Side-chain replacements in a minibinder for a bacterial tyrosine phosphatase

The target is the low molecular weight protein-tyrosine-phosphatase ptp of Acidipropionibacterium jensenii, with this sequence: MAFEILVVCTGNICRSPIAAQLLAVGLDAAHVHSAGVAAVVGSDIASGMLEAIERAGVPVVPHAARQVTEPMIAHSDLVLTMDTDQRSWILGRVPMALKRAYTLREFALICDYLDTSGEITWPVRLDDESRLQDLMDRASQQRGRFPLGPNLVIDDPFRREAEDYDRALAEIRAAVDQIVTTVRHSPRNRAAQIG

The starting binder is an 80-residue helical minibinder: MSILERVKEKVSEFEDPEKRYDLQEIYDVFEFGEITDSSYEEWIELFDELSEDDDEDYHEILEMFKELFRERFERAKRRR

Predicted complex (target, then binder):
Amino acid sequence: MAFEILVVCTGNICRSPIAAQLLAVGLDAAHVHSAGVAAVVGSDIASGMLEAIERAGVPVVPHAARQVTEPMIAHSDLVLTMDTDQRSWILGRVPMALKRAYTLREFALICDYLDTSGEITWPVRLDDESRLQDLMDRASQQRGRFPLGPNLVIDDPFRREAEDYDRALAEIRAAVDQIVTTVRHSPRNRAAQIG
Amino acid sequence: MSILERVKEKVSEFEDPEKRYDLQEIYDVFEFGEITDSSYEEWIELFDELSEDDDEDYHEILEMFKELFRERFERAKRRR
């Protein structure tokens, strides 16, 4: 059974497609898709974001924006939004997603906490899908640890300046890197952190 | 004091930070969010699932949410 991750932003042309691509590369055991709460259906990644991706040396794949649907949310093990408005939009329609919907940055901070606190005890050979399931159980117990606010959202760069696109991309990469690092956790890395 | 005002107060005073976080999100979605009429049964299912916890103060607030959501759904039904 594949672990399903849905990444959500507004238009599905800037933030969520890139976050989903980066997660999919880092998490081989996960099926990662993206959608928008008000998607520019059918559109590829916005040119401002493509320029930021090129500046950062990040590979890009073709994309077609799509509208988020209740079945997409219901079938996902993890829903990652760019901001709290998108999370609220999702919960108003699929309340059963309450404990599995997070902002991307919130989830990354929870992952960092779990990774560095010594709570993760996975055997080295435990497969990534099993690690993701355990991570979800542990993460659900950490909701509220990091109060949501401007620091835990990724602002929409659409129709703004190049620096806004660069900032959004950097925030996405940092959050995704933390999530991937946590899933790839090994006893050697953990022992070094404890030191 | 209305049920809504009482729920707001009880949520803000709730001690367990994880439960308070979840209750605050439910309150915010109810008060300020968009809730579809078709989601009523899923909201009730959520409240029933959350009530499997053995915290009695938590159960009290969840029962108050059930009443709030029931009232909203019945009002929407009458307007059709």

All structures and binding effects described here are computed, and none comes from a laboratory measurement.

The site on the target has a nonpolar patch made of L91, G92, P95, M96 and L98, along with polar and charged residues that include R87, S88, R93, E106, Q141 and R143. The binder meets it with E18, Y21, D22, E25 and V29 from helix 2, E34 from a loop, and S39, E42, W43, E45 and L46 from helix 3. Throughout, residues numbered above 80 are the target's and the rest are the binder's. Each step is made on the best design so far and compared with it.

Step 1. Judge the E45Q variant: does predicted binding to the target drop?

Result: No, it holds steady. Binder E45 rests against target M96, and glutamine does the same. The two side chains are similar in size, so this contact seems not to need the negative charge. The starting design stays in place.

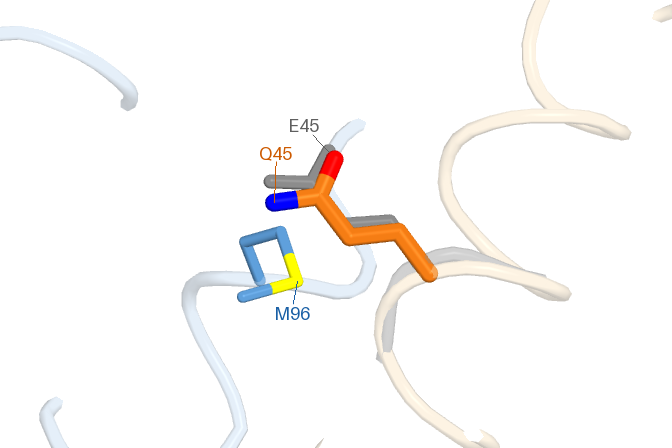
E45Q is shown beside target M96, with the old side chain in gray, the new one in orange and the target in blue. Throughout, dashed lines are the polar contacts of just the one model drawn; the text goes by what most predictions agree on, which may be fewer bonds.

Step 2. Is L46F a predicted upgrade over the best design so far?

Result: No, it's a downgrade. Binder L46 lies against target P95, M96 and L98. Phenylalanine reaches the same residues, and binder W43 gains a hydrogen bond to the backbone of target G92, so the contacts do not explain the loss. A larger, flat ring may simply fit this patch less comfortably than a branched chain. L46 stays.

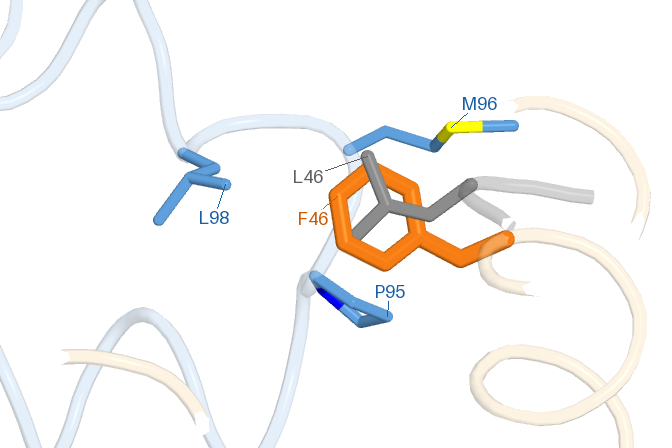
L46F is shown with target P95, M96 and L98.

Step 3. In your view, does L4I/P17A make the binder stick better in the model?

Result: No, predicted binding stays roughly where it was. Position 4, in binder helix 1, has no lasting contact with the target as leucine or isoleucine. Position 17, in helix 2, only grazes target R143 and G144 as proline or alanine. With so little contact to alter, a level outcome is unsurprising. Neither replacement is kept.

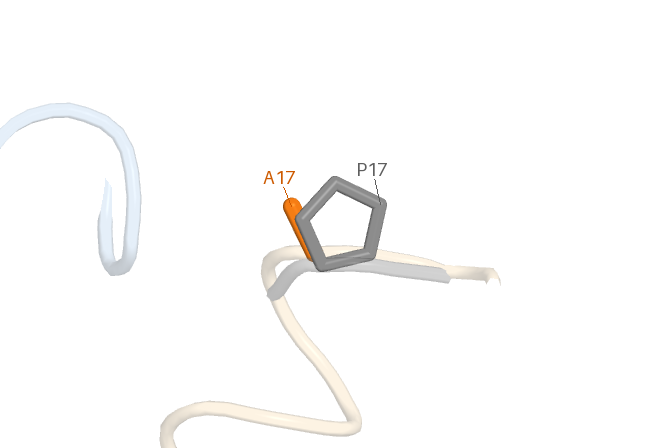
P17A is shown with no target residue near enough to be drawn.

Step 4. True or false: relative to the best design so far, Y21H/L46P is predicted to favor binding.

Result: False; it is predicted to disfavor binding strongly. Binder Y21 normally lies among target R87, R143, G144 and L148 and hydrogen-bonds to E106, while binder L46 covers the nonpolar patch. The variant cannot be placed reliably on the target, so its contacts are unknown. Histidine lacks tyrosine's reach, and a proline inside helix 3 is likely to disrupt the backbone hydrogen bonds. Either or both could be responsible, and the pair is discarded.

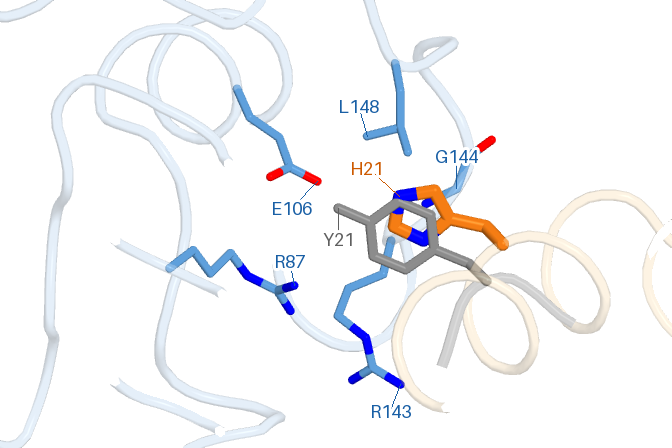
Y21H is shown with target R87, E106, R143, G144 and L148.

Step 5. What is the predicted effect of E25P/L46I on binding?

Result: Negative, and by a wide margin. Binder E25 forms a salt bridge with target R87, hydrogen-bonds to S88 and touches L91 and L98. Proline keeps only plain contact with R87 and L98. Binder I46 holds target P95 and M96 but no longer reaches L98. Other contacts shift too, including a new salt bridge from binder D28 to target R87. Proline may distort helix 2, though its effect cannot be separated from that of isoleucine. Both are dropped.

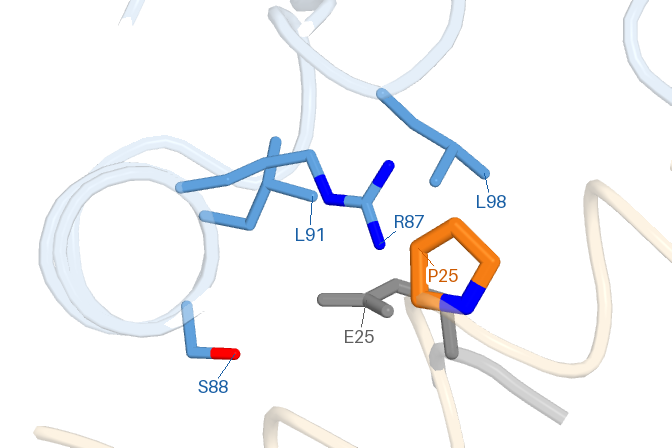
E25P is shown with target R87, S88, L91 and L98.

Step 6. Judge the D22E/E42D variant: does computed binding drop?

Result: No, it holds steady. Binder position 22 stays against target L98, but the longer glutamate moves its salt bridge from R143 to K99, and binder E25 picks up R143. The shorter acid at binder position 42 still touches target P95. The exchanges appear to balance, although a level result for a pair does not show that each half is harmless. Neither is carried forward.

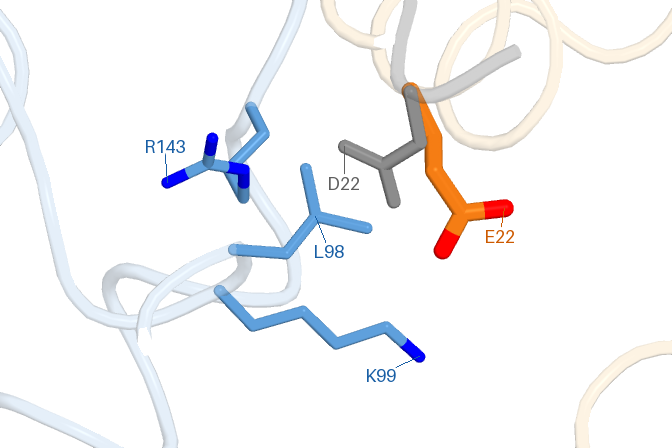
D22E is shown with target L98, K99 and R143.

Step 7. Is W43V an upgrade over the best design so far for predicted binding?

Result: No, it's a large downgrade. Binder W43, in helix 3, spreads over target G92 and P95, whereas valine reaches only P95. Glycine has no side chain and leaves backbone exposed for a broad ring to lie on, and valine is probably too small to cover it. New contacts from binder E42 to target V94 and M96 do not make up the difference. W43 stays.

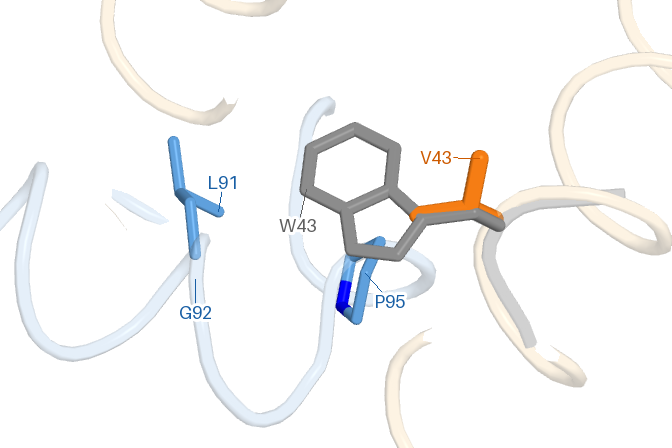
W43V is shown with target L91, G92 and P95.

Step 8. Would you expect E18D to make the binder stick better to the target?

Result: No, it makes predicted binding worse. Binder E18, in helix 2, touches target Q141 and forms a salt bridge with R143. Aspartate keeps the first contact and loses the second, and binder Y21 slips off target L148. The charge is unchanged, so the likely problem is reach, since aspartate is one methylene shorter. E18 is retained.

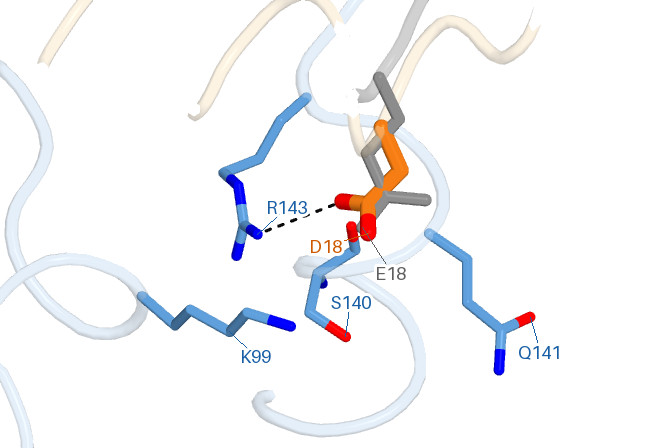
E18D is shown with target K99, S140, Q141 and R143.

Step 9. True or false: relative to the best design so far, E34Y would favor binding in the model.

Result: True. In the binder's loop, E34 forms a salt bridge with target R93. Tyrosine gives that up to lie against target S88 and W89 and hydrogen-bond to D85, while binder E25 loses contact with target L98. An exposed salt bridge competes with water and is often worth little, so a ring that covers surface and carries a hydroxyl is plausibly the better trade. The E34Y variant becomes the best design so far.

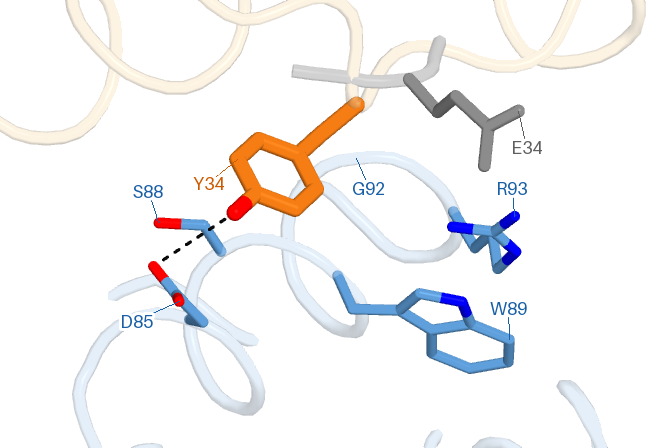
E34Y is shown with target D85, S88, W89, G92 and R93.

Step 10. What does D22E alone do to predicted binding, now that Y34 is in place?

Result: Negative. As in step 6, binder position 22 keeps target L98 and trades R143 for K99, while binder E25 takes up R143. This time, however, binder E18 also loses its contact with Q141 and its bridge to R143. Taking both original partners away from that arginine may be what costs the design. The earlier variant also differs at positions 34 and 42, so the cause of the contrast is uncertain. D22 stays.

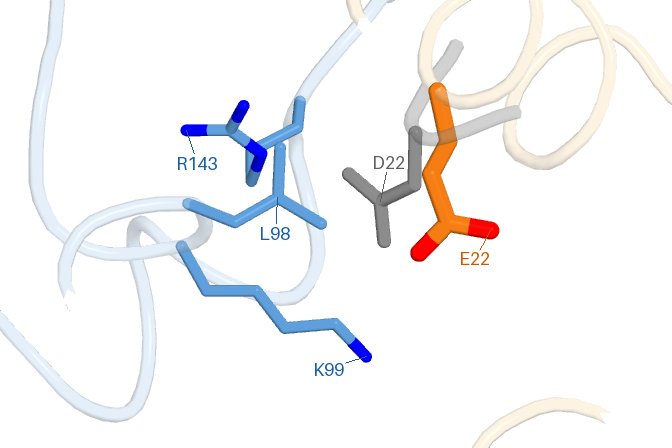
D22E is shown near target L98, K99 and R143.

Step 11. Judge the V29H/E49Y variant: does modelled binding drop?

Result: Yes, it drops. Binder V29 touches target S88, and histidine adds a hydrogen bond to that residue's backbone and a contact with L91. In helix 3, Y49 settles against target M96, which E49 only brushes. Elsewhere, though, binder Y21, Y34 and T36 lose target L148, W89 and R93 respectively. The local gains seem to come at the expense of established contacts, and neither replacement can be singled out. The pair is set aside.

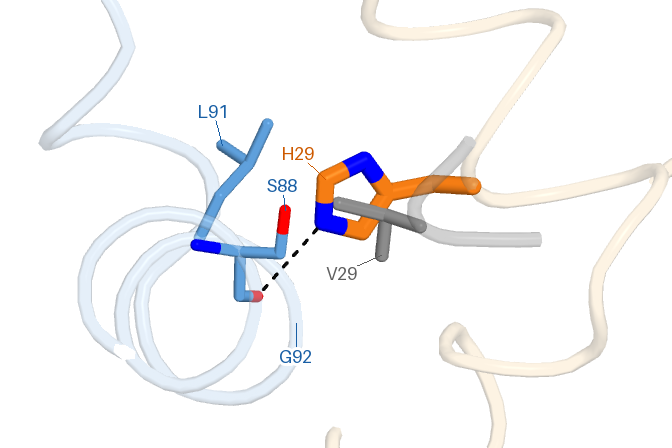
V29H is shown with target S88, L91 and G92.

Step 12. Is E25A a predicted upgrade over the best design so far?

Result: No, it's a sideways move. Binder E25 gives up its salt bridge with target R87, and alanine makes only glancing contact with R87, L91 and L98. Binder Y21 now leans on R87 in place of hydrogen-bonding to it. The bridge appears dispensable, perhaps because alanine suits a helix and Y21 adjusts. This also suggests that the loss in step 5 comes from something beyond the missing acid. The best design so far is unchanged.

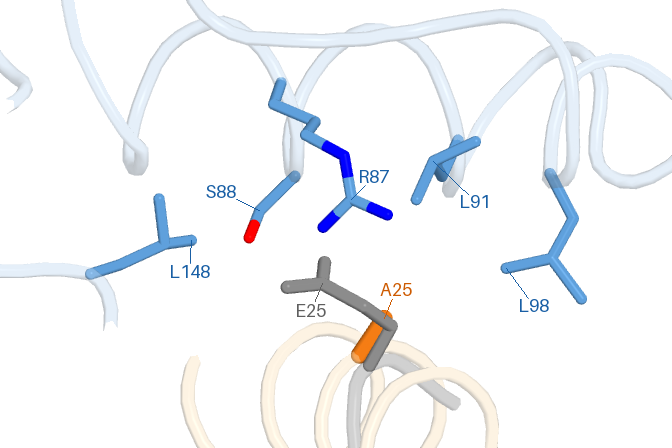
E25A is shown with target R87, S88, L91, L98 and L148.

Step 13. What is your view of E49M: does it make the modelled binder stick better?

Result: No, predicted binding stays roughly where it was. Methionine turns a faint contact with target M96 into a steady one. Binder E18 and D22 both gain salt bridges with target K99, and E18 releases R143. Extra nonpolar contact here seems to add little. E18 finds another positive partner, as it does not in steps 8 and 10, which may be why that loss is tolerated. E49M is not kept.

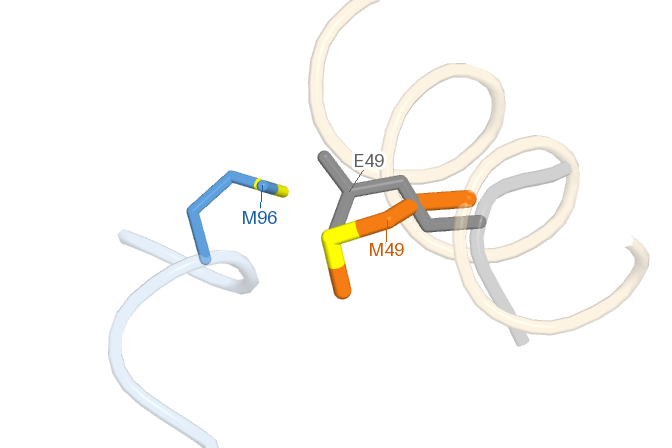
E49M is shown with target M96.

Step 14. True or false: relative to the best design so far, E18N/L46W is expected to favor binding.

Result: False; it is predicted to disfavor binding heavily. Binder N18 hydrogen-bonds to the backbone of target S140 and R143 but has no charge for a salt bridge. Binder W46 keeps target P95, M96 and L98 and adds a hydrogen bond to the P95 backbone, while binder E45 loses M96. Steps 2 and 8 suggest that both the bulky ring and the missing bridge could hurt, though their shares are unknown. Both replacements are discarded.

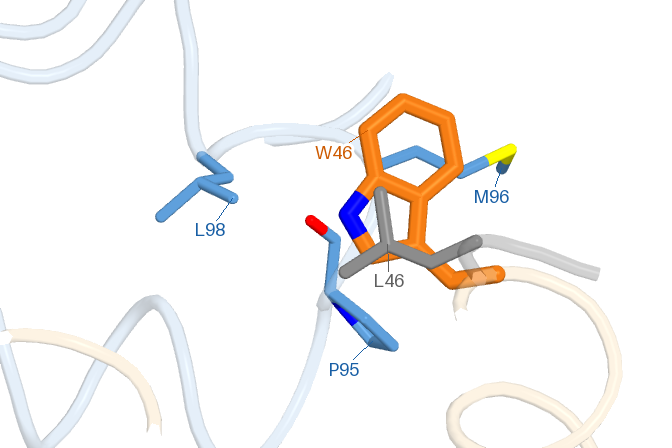
L46W is shown with target P95, M96 and L98.

Step 15. What is the effect of E25A/F32A on predicted binding?

Result: Positive. Binder A25 again gives up the bridge to target R87, and position 32, in helix 2, has no lasting target contact before or after. Binder Y21 gains close contact with target R87 and E106, and binder Y34 with target D85, while binder E18 leaves target Q141. Because E25A alone is level in step 12, the gain points to F32A, by itself or together with A25. Removing the large ring may let the helix and loop settle differently, but no direct contact explains it. Both replacements are kept.

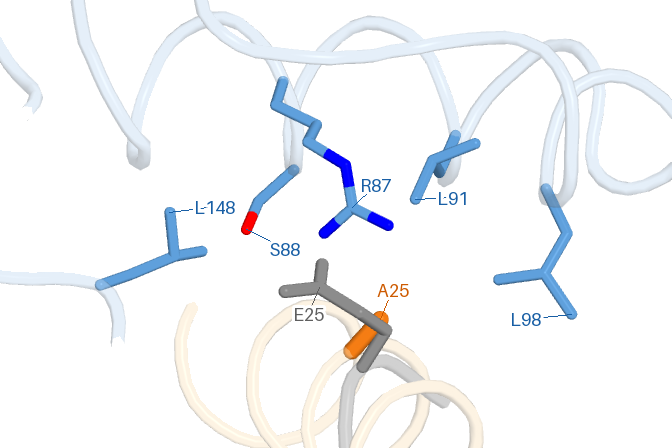
E25A is shown among target R87, S88, L91, L98 and L148.

The best design overall carries E25A/F32A/E34Y. It is predicted to bind far better than the starting design, and its interface is modelled with confidence. Its sequence is: MSILERVKEKVSEFEDPEKRYDLQAIYDVFEAGYITDSSYEEWIELFDELSEDDDEDYHEILEMFKELFRERFERAKRRR

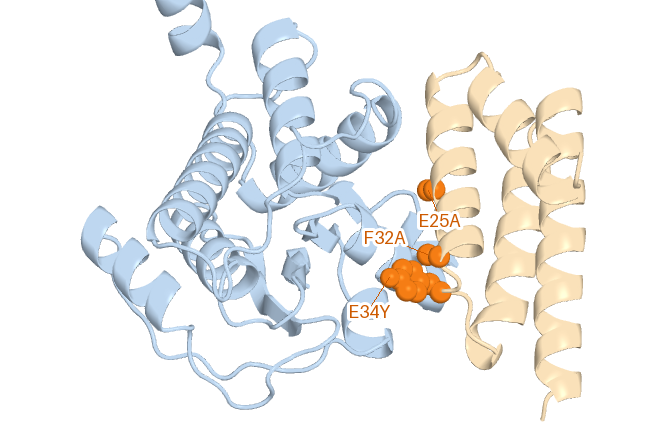
The whole final complex is shown with the target in pale blue, the binder in pale orange and the side chains that differ from the start as orange spheres.

On the target's nonpolar patch, the predictions favor side chains of matched size: a broad tryptophan at binder position 43 over G92 and P95, and leucine at 46 against P95, M96 and L98. Binder S39 and E42 add hydrogen bonds to the target backbone there, and V29 rests on S88 and L91. Where the surface is more polar, the favored design uses tyrosines. Y34 covers target S88 and W89 and bonds to D85, while Y21 lies among R87, R143, G144 and L148 and bonds to E106, although Y21 is never varied alone. Near target R143, the predictions favor acids of particular lengths, glutamate at 18 and aspartate at 22. Alanines at 25 and 32 are favored as a pair, and E45Q and E49M make little difference.

The predictions argue against shrinking W43 to valine, placing an aromatic ring at 46, or changing the length of the acid at 18 or 22. From paired replacements only, they also caution against proline within the contacting helices and against enlarging positions 29 and 49 together, where new contacts arrive as existing ones are lost.